Ranking minibinder variants against an HPr family phosphocarrier protein

The target was an HPr family phosphocarrier protein from Eubacteriales.

Target sequence: MLIKEITITNPQGLQSKSAALFIQKASGYKASIWIANGERKANGKSLLGVLSLGIGKGTVVSLQVEGEDEAEAASELESYLLSDMGENN

Starting binder sequence: SNRERARMVSNLVERLIAIVVEGKPFAKPDQLERLNRLFTRAVLADIAGDARKVYKIAQKIRDLFKEIGRQEKYNQTEEVARGVKALM

Predicted structure:
Amino acid sequence: MLIKEITITNPQGLQSKSAALFIQKASGYKASIWIANGERKANGKSLLGVLSLGIGKGTVVSLQVEGEDEAEAASELESYLLSDMGENN
Amino acid sequence: SNRERARMVSNLVERLIAIVVEGKPFAKPDQLERLNRLFTRAVLADIAGDARKVYKIAQKIRDLFKEIGRQEKYNQTEEVARGVKALM
Repeated sequence: MLIKEITITNPQGLQSKSAALFIQKASGYKASIWIANGERKANGKSLLGVLSLGIGKGTVVSLQVEGEDEAEAASELESYLLSDMGENN
Repeated sequence: SNRERARMVSNLVERLIAIVVEGKPFAKPDQLERLNRLFTRAVLADIAGDARKVYKIAQKIRDLFKEIGRQEKYNQTEEVARGVKALM
């Protein structure tokens, strides 16, 4: 099990299309993936769940990954969350 | 242009997001899982520029709202689907 705390720097945060791309990446792994904003926690493979977290710029999120491919999953998802998270439209 | 058409489809998908978020509290657990799966695929199709897939999935979401019993959401989703079809 890997737990990473990540500060979101992208001005748009993890919403709409940036959240959908996160789900696409997360769904490619067998690992169990959870993402939390404080006390709010959601299945990282559930778009409606992730959208309910209200993750914006400056939010410190907790990424929890557990499974046989947890190292690869955590690395890709952390890198994505630290990036500009997709499109500028 | 293709760029403008893609923006118009994306605007329709943003409306779809609002419809689904407003409609999800009425879904039973199994319907909610189906709604989430369809919704996720529609948004990913929009990102990929696949308006045909957005259209087909919007129709499925529309039909799911009929099963859920929410006529207003059915009508709103149908309007989105028709808008996407017109841009294909």

Nothing was measured: every structure and outcome here is a computed prediction.

Trial 1. V20L + D46N changed the binder's Val20, which rested against target Leu48, and Asp46, which formed a salt bridge with target Lys17. The variant was predicted to be a weaker binder than the starting design, which remained the incumbent. It could not be placed reliably on the target. Neutral asparagine cannot form a salt bridge, a plausible cost, although the larger leucine may also have mattered.

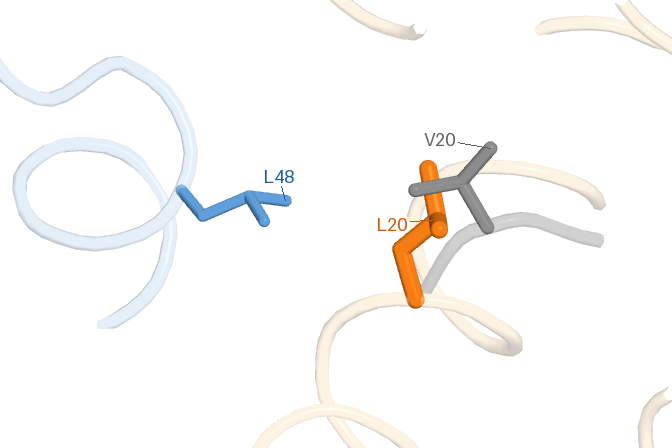
V20L beside target Leu48, with the old side chain in gray, the new one in orange and the target in blue. The close-ups each come from a single predicted structure, whose polar contacts are dashed; the text counts only contacts that most of the models share.

Trial 2. V21R + N36D replaced the binder's Val21, which had no lasting target contact, and Asn36, which touched target Leu48 and hydrogen-bonded to the backbone of Leu47 and Leu48. The computed verdict was strongly stabilizing for binding, and the variant became the incumbent. Asp36 kept those contacts and added packing and a hydrogen bond with target Ser46, while Arg21 grazed target Leu51. A carboxylate probably suits this spot because backbone NH groups lie exposed at the start of a helix, but neither substitution was tested alone.

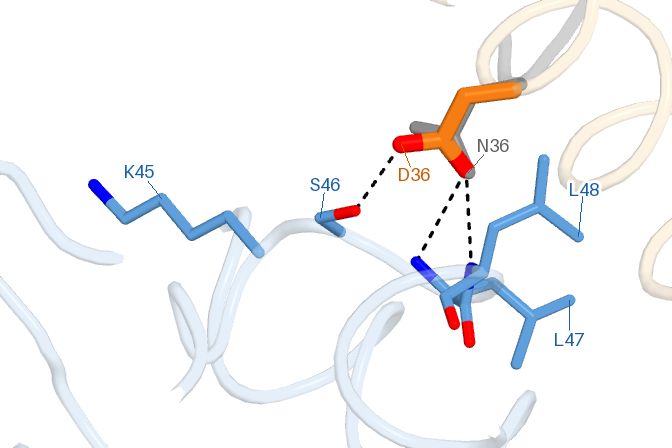
N36D with target Lys45, Ser46, Leu47 and Leu48.

Trial 3. Q59E altered Gln59, a residue in the binder's third helix that did not consistently touch the target. Set side by side, variant and incumbent were predicted to bind about the same, and the substitution was not kept. Glu59 found no partner on the target either, which probably explains why the added charge mattered so little.

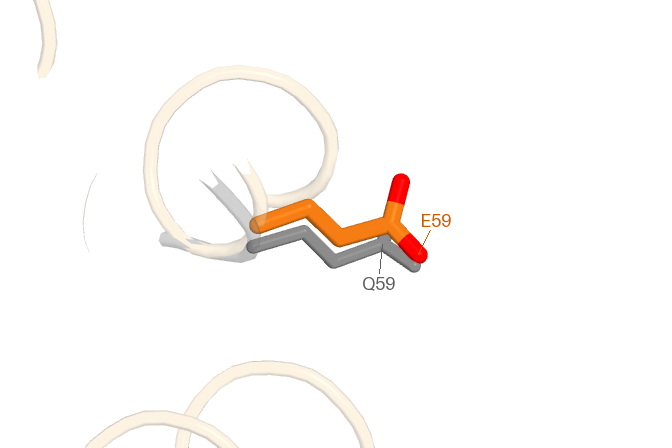
Q59E, with no target residue near enough to be drawn.

Trial 4. L44M changed the binder's Leu44, which lay against target Ala20 and Gln24. With methionine in place, the binder was predicted to hold the target more loosely, so leucine stayed. Met44 reached the same partners, but binder Thr40 lost its contact with target Ile23. The longer, more flexible side chain may have seated the second helix less well.

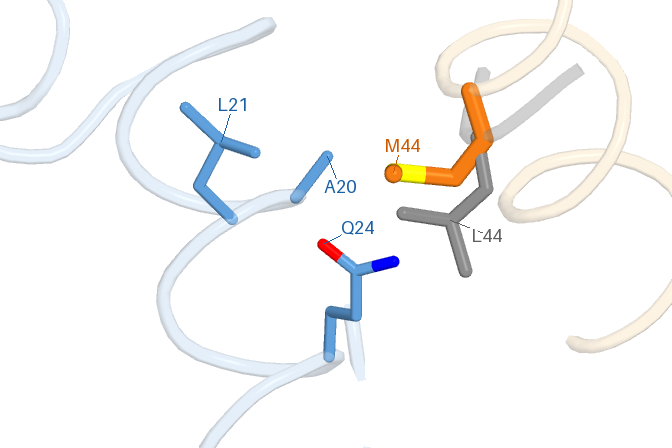
L44M with target Ala20, Leu21 and Gln24.

Trial 5. I17H + D36W + T40F replaced the binder's Ile17, which touched target Ser16; Asp36, which hydrogen-bonded to target Ser46, Leu47 and Leu48; and Thr40, which met target Ile23 and Leu47. The computation gave much weaker binding, and the incumbent stood. No dependable bound arrangement emerged. The rings may have crowded the interface, and tryptophan cannot accept hydrogen bonds as aspartate does.

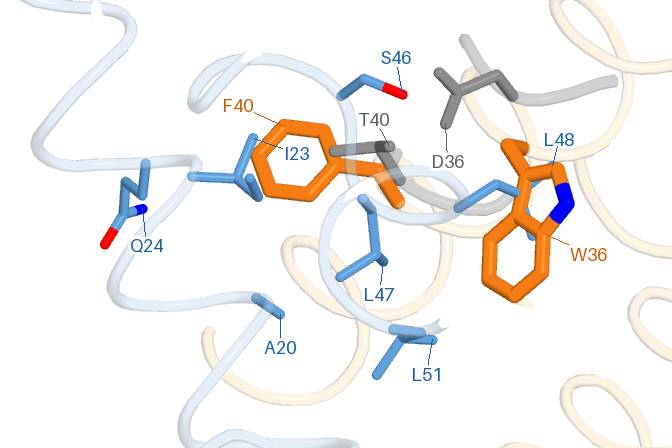
D36W + T40F laid onto the earlier design's pose, with target residues including Ile23, Ser46, Leu47 and Leu48.

Trial 6. L35M + D36L + V43I changed the binder's Leu35, which had no regular target contact, the hydrogen-bonding Asp36, and Val43, which sat against target Ala20 and Leu47. This variant was predicted to be a far weaker binder than the incumbent and was dropped. Its position on the target was uncertain. A leucine side chain offers nothing polar to target Ser46 or the neighboring backbone, a likely cost, though the other substitutions could have contributed.

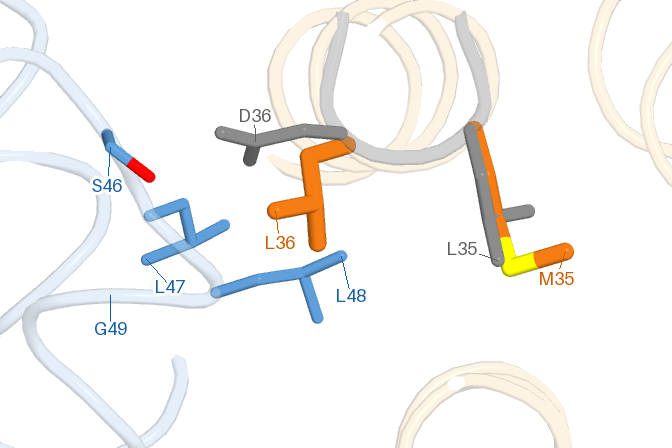
D36L + L35M overlaid on the earlier design's pose, with target Ser46, Leu47, Leu48 and Gly49.

Trial 7. L32M replaced the binder's Leu32, which only brushed target Leu48. The substitution was computed to be destabilizing for binding and was not carried forward. Met32 made no persistent contact with the target. Losing so faint a touch does not readily explain the result.

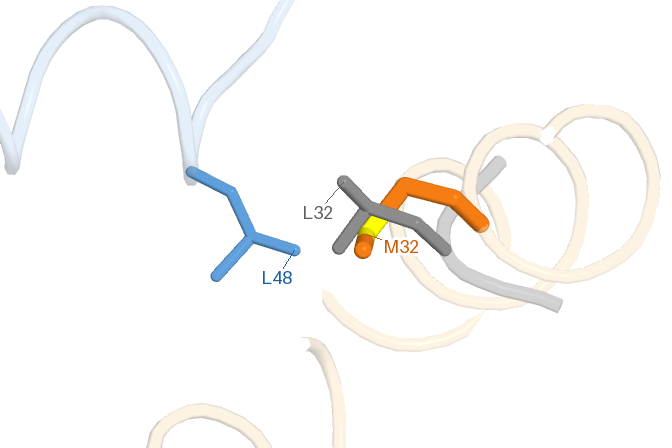
L32M with target Leu48.

Trial 8. F39Y + L44Y changed the binder's Phe39, nestled against target Leu47, Leu48 and Leu51, and Leu44, which met target Ala20 and Gln24. Compared with the incumbent, the variant was predicted to bind far more weakly, and it was discarded. The modelled complex was too uncertain to assign contacts. Both tyrosines brought hydroxyl groups to positions used for nonpolar packing, where burying them may have been costly.

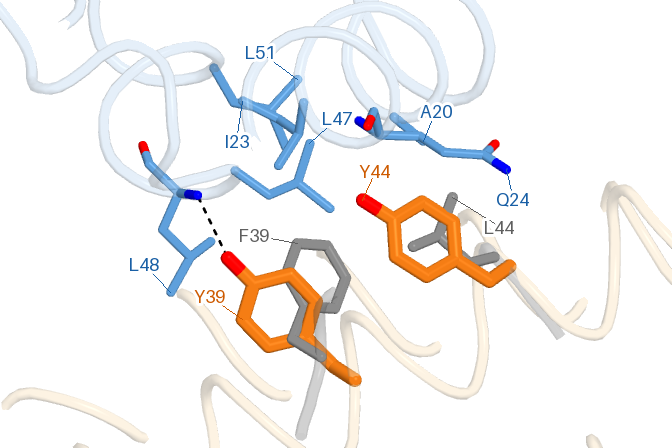
F39Y + L44Y with target Ala20, Ile23, Gln24, Leu47, Leu48 and Leu51.

Trial 9. I17V shortened the binder's Ile17, which pressed against target Ser16. With valine there, the binder was predicted to grip the target much more tightly, and the variant became the incumbent. Val17 only skimmed Ser16, while binder Val43 traded its contact with target Leu47 for one with target Lys17. Removing a carbon may have let the helices settle more comfortably, but the contacts alone do not account for so large a gain.

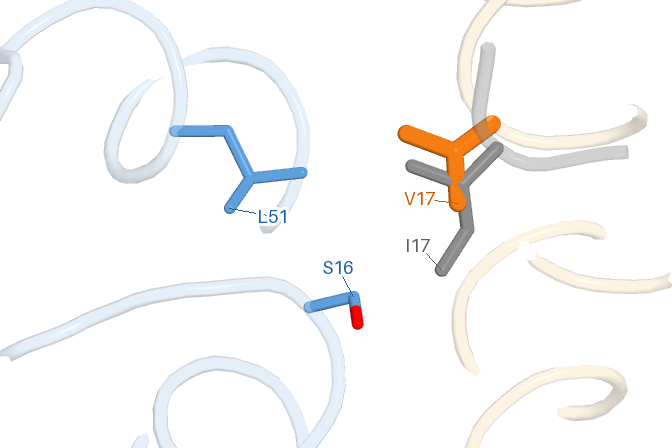
I17V with target Ser16 and Leu51.

Trial 10. V20A + D46E trimmed the binder's Val20, which touched target Leu48, and lengthened Asp46, the salt-bridge partner of target Lys17. Much weaker binding was computed for the pair, so the incumbent remained. Glu46 kept the salt bridge, Ala20 hardly reached Leu48, and binder Phe39 lost contact with target Leu51. The longer acid may have formed its bridge with poorer geometry, though the two substitutions could not be judged separately.

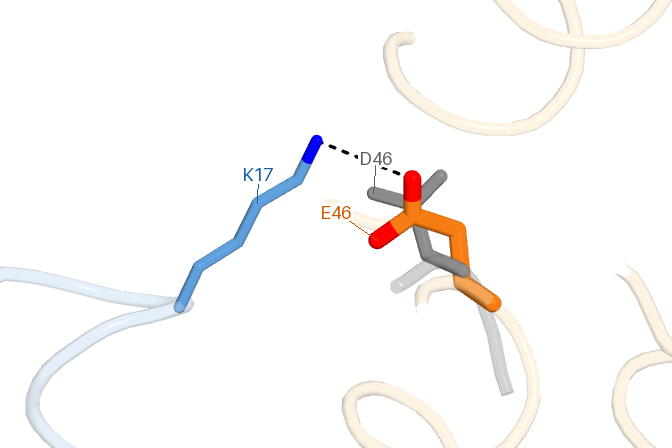
D46E with target Lys17.

Trial 11. K24V + D36V + T40L replaced the binder's Lys24, which leaned on target Leu48; Asp36, bonded to the target's Ser46 to Leu48 stretch; and Thr40, which touched target Ile23 and Leu47. The variant was predicted to be a much weaker binder than the incumbent and was set aside. It had no well-defined placement. As in trials 5 and 6, loss of the Asp36 carboxylate was a plausible cause, entangled with other changes.

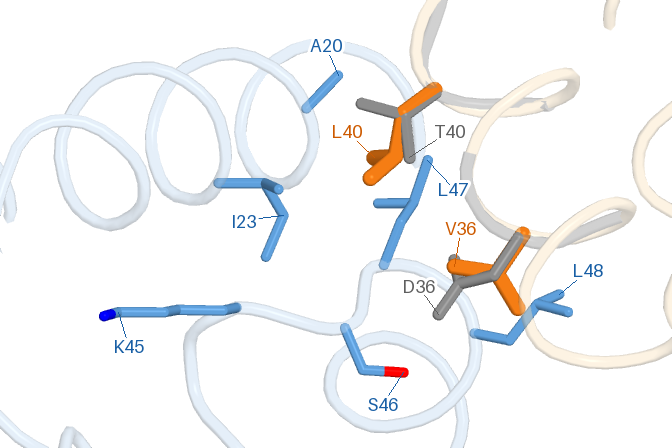
D36V + T40L laid onto the earlier design's pose, with target residues including Ile23, Ser46, Leu47 and Leu48.

Trial 12. L32R + D36P + D46L changed the binder's Leu32, in light contact with target Leu48, along with Asp36 and Asp46, the partners of target Ser46 and Lys17 respectively. The predicted effect was severely destabilizing for binding, and none of the substitutions was kept. No trustworthy binding mode appeared. Removing both acids probably stripped away important polar interactions, and proline may also have distorted the second helix.

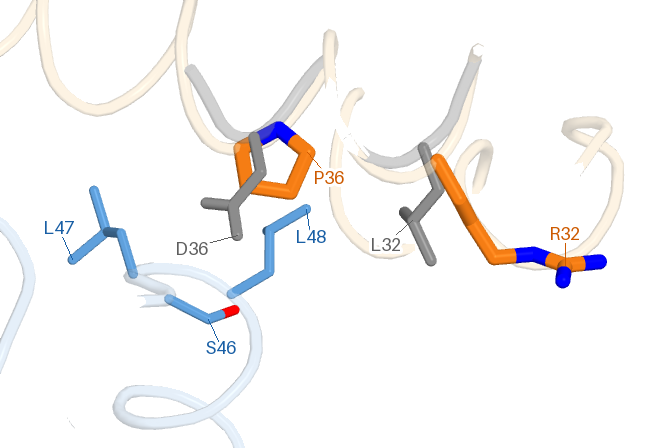
D36P + L32R superimposed on the earlier design's pose, with target Ser46, Leu47 and Leu48.

Trial 13. V17S + T40N replaced the binder's Val17, just touching target Ser16, and Thr40, which lay against target Ile23 and Leu47. Against the incumbent, the variant was predicted to bind much more weakly, and it went no further. Where it sat on the target was unclear. Both substitutions exchanged methyl-bearing side chains for more polar ones, so either may have weakened nonpolar packing.

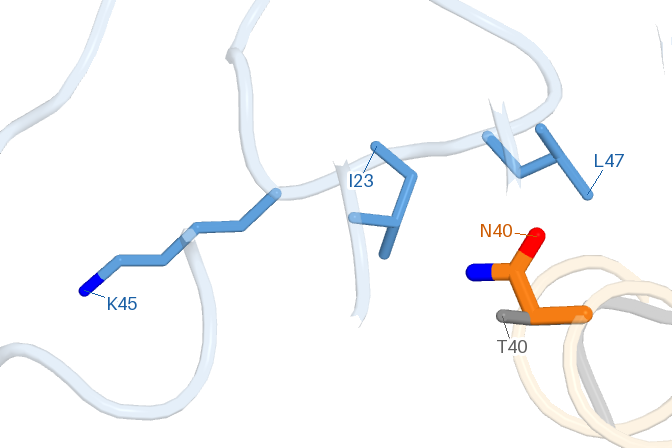
T40N laid onto the earlier design's pose, with target Ile23, Lys45 and Leu47.

Trial 14. F39K changed only the binder's Phe39, whose ring contacted target Leu47, Leu48 and Leu51. Once lysine was introduced, the binder was predicted to hold the target far more loosely, and the incumbent stayed. The variant could not be positioned with confidence. Facing a patch of leucines, the charged amine would probably have had to shed water without gaining a partner.

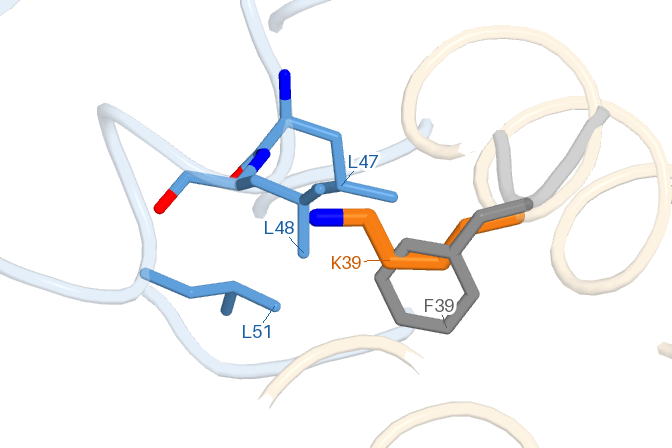
F39K overlaid on the earlier design's pose, with target Leu47, Leu48 and Leu51.

Trial 15. F39Y + L44M altered the binder's Phe39, on that same leucine patch, and Leu44, which by now touched target Ala20, Leu21 and Gln24. The computation returned far weaker binding, and the pair was rejected. New contacts could not be read reliably. L44M had been unfavorable by itself in trial 4, and the larger loss here hinted that the tyrosine hydroxyl added a penalty, although the incumbent had changed in between.

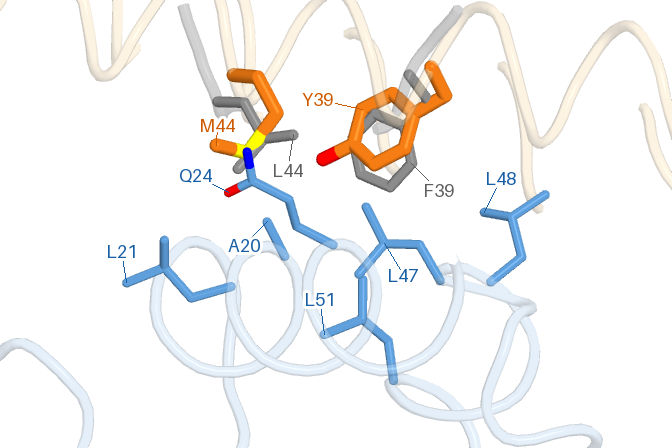
F39Y + L44M with target Ala20, Leu21, Gln24, Leu47, Leu48 and Leu51.

Trial 16. T40V swapped a hydroxyl for a methyl group on the binder's Thr40, which contacted target Ile23 and Leu47. In predicted binding, the variant was essentially no different from the incumbent, so threonine was retained. Val40 kept both partners and also reached target Ala20. This suggested that a small, branched shape mattered more here than the hydroxyl.

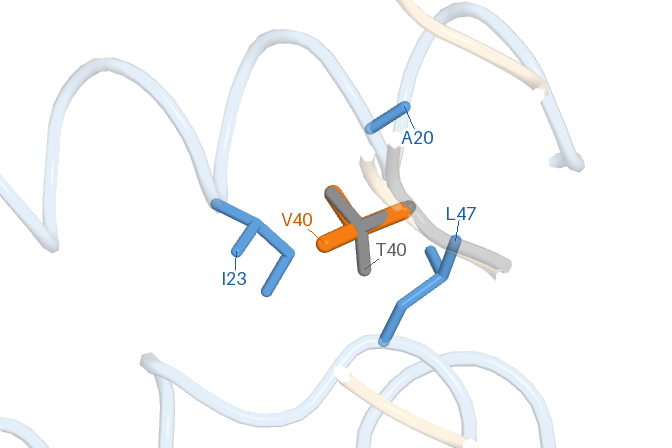
T40V with target Ala20, Ile23 and Leu47.

Trial 17. E14V replaced the binder's Glu14, which hydrogen-bonded to target Ser16. The computed verdict was strongly destabilizing for binding, and glutamate stayed. Val14 made no stable target contact. Elsewhere, binder Ser10 lost its hydrogen bond to target Lys17, and binder Lys24 and Thr40 came away from target Leu48 and Ile23 respectively. The glutamate's hydrogen bond therefore seemed to help align the wider interface.

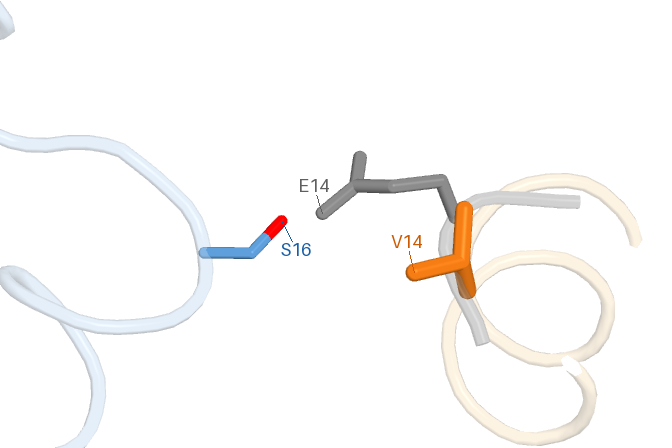
E14V with target Ser16.

Trial 18. V20A + F39L + R52E changed the binder's Val20, which touched target Leu48; Phe39, which covered target Leu47, Leu48 and Leu51; and Arg52, which had no sustained target contact. Relative to the incumbent, the variant was predicted to bind more tightly, and all three substitutions were kept. Leu39 met Leu47 and Leu48 but not Leu51, Ala20 grazed Leu48, and Glu52 found no steady partner. Binder Asp36 gained packing against target Leu47, while binder Lys24 lost its contact with Leu48. Smaller nonpolar side chains may have allowed a closer fit, but no single substitution could be credited. The presence of V20A here did make D46E the likelier problem in trial 10.

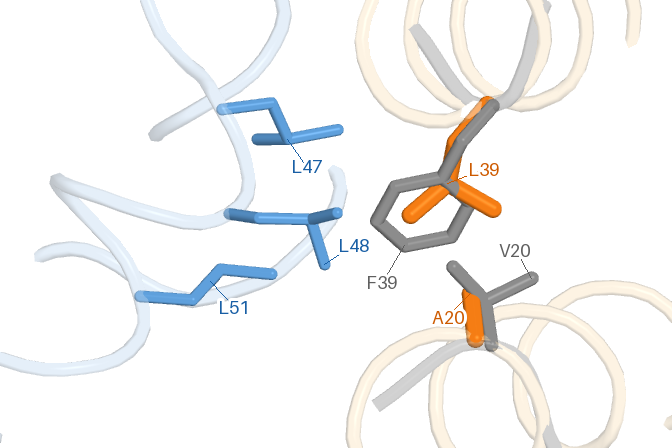
F39L + V20A with target Leu47, Leu48 and Leu51.

The best design overall came from trial 18. It carried I17V + V20A + V21R + N36D + F39L + R52E and was predicted to bind far more tightly than the starting design, with a confidently modelled interface.

Final binder sequence: SNRERARMVSNLVERLVAIAREGKPFAKPDQLERLDRLLTRAVLADIAGDAEKVYKIAQKIRDLFKEIGRQEKYNQTEEVARGVKALM

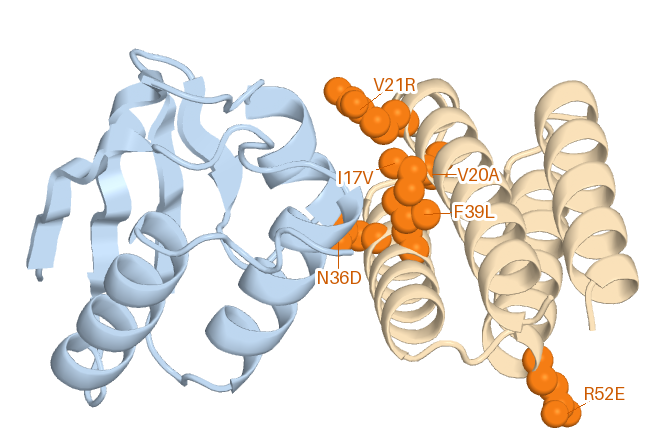
The whole final complex, with the target in pale blue, the binder in pale orange and the side chains that differ from the start as orange spheres.

Against this target, the predictions favored a compact nonpolar face on the binder's second helix, with an aspartate at each end. Binder Asp36 hydrogen-bonded to target Ser46 and the backbone of Leu47 and Leu48, while binder Asp46 paired with target Lys17. Every variant that replaced either aspartate ranked lower, although each carried other substitutions too.

Between those acids, the favored binders had leucine or phenylalanine at position 39 for target Leu47 and Leu48, and threonine or valine at 40 for target Ile23 and Leu47. Leucine was preferred at 44, facing target Ala20, Leu21 and Gln24. Binder Leu35, Val43 and Ile47 completed this face. On the first helix, the predictions favored glutamate at 14 to hydrogen-bond with target Ser16, and valine over isoleucine at 17. In the final design, binder Ser10 also hydrogen-bonded to target Lys17, and binder Arg21 to the backbone of target Leu51.

The single substitutions that the predictions disfavored were lysine at binder position 39, valine at 14, and methionine at 32 or 44. With less certainty, because they appeared only in combinations, they also argued against tyrosine at 39 or 44, polar residues at 17, and larger side chains at 40.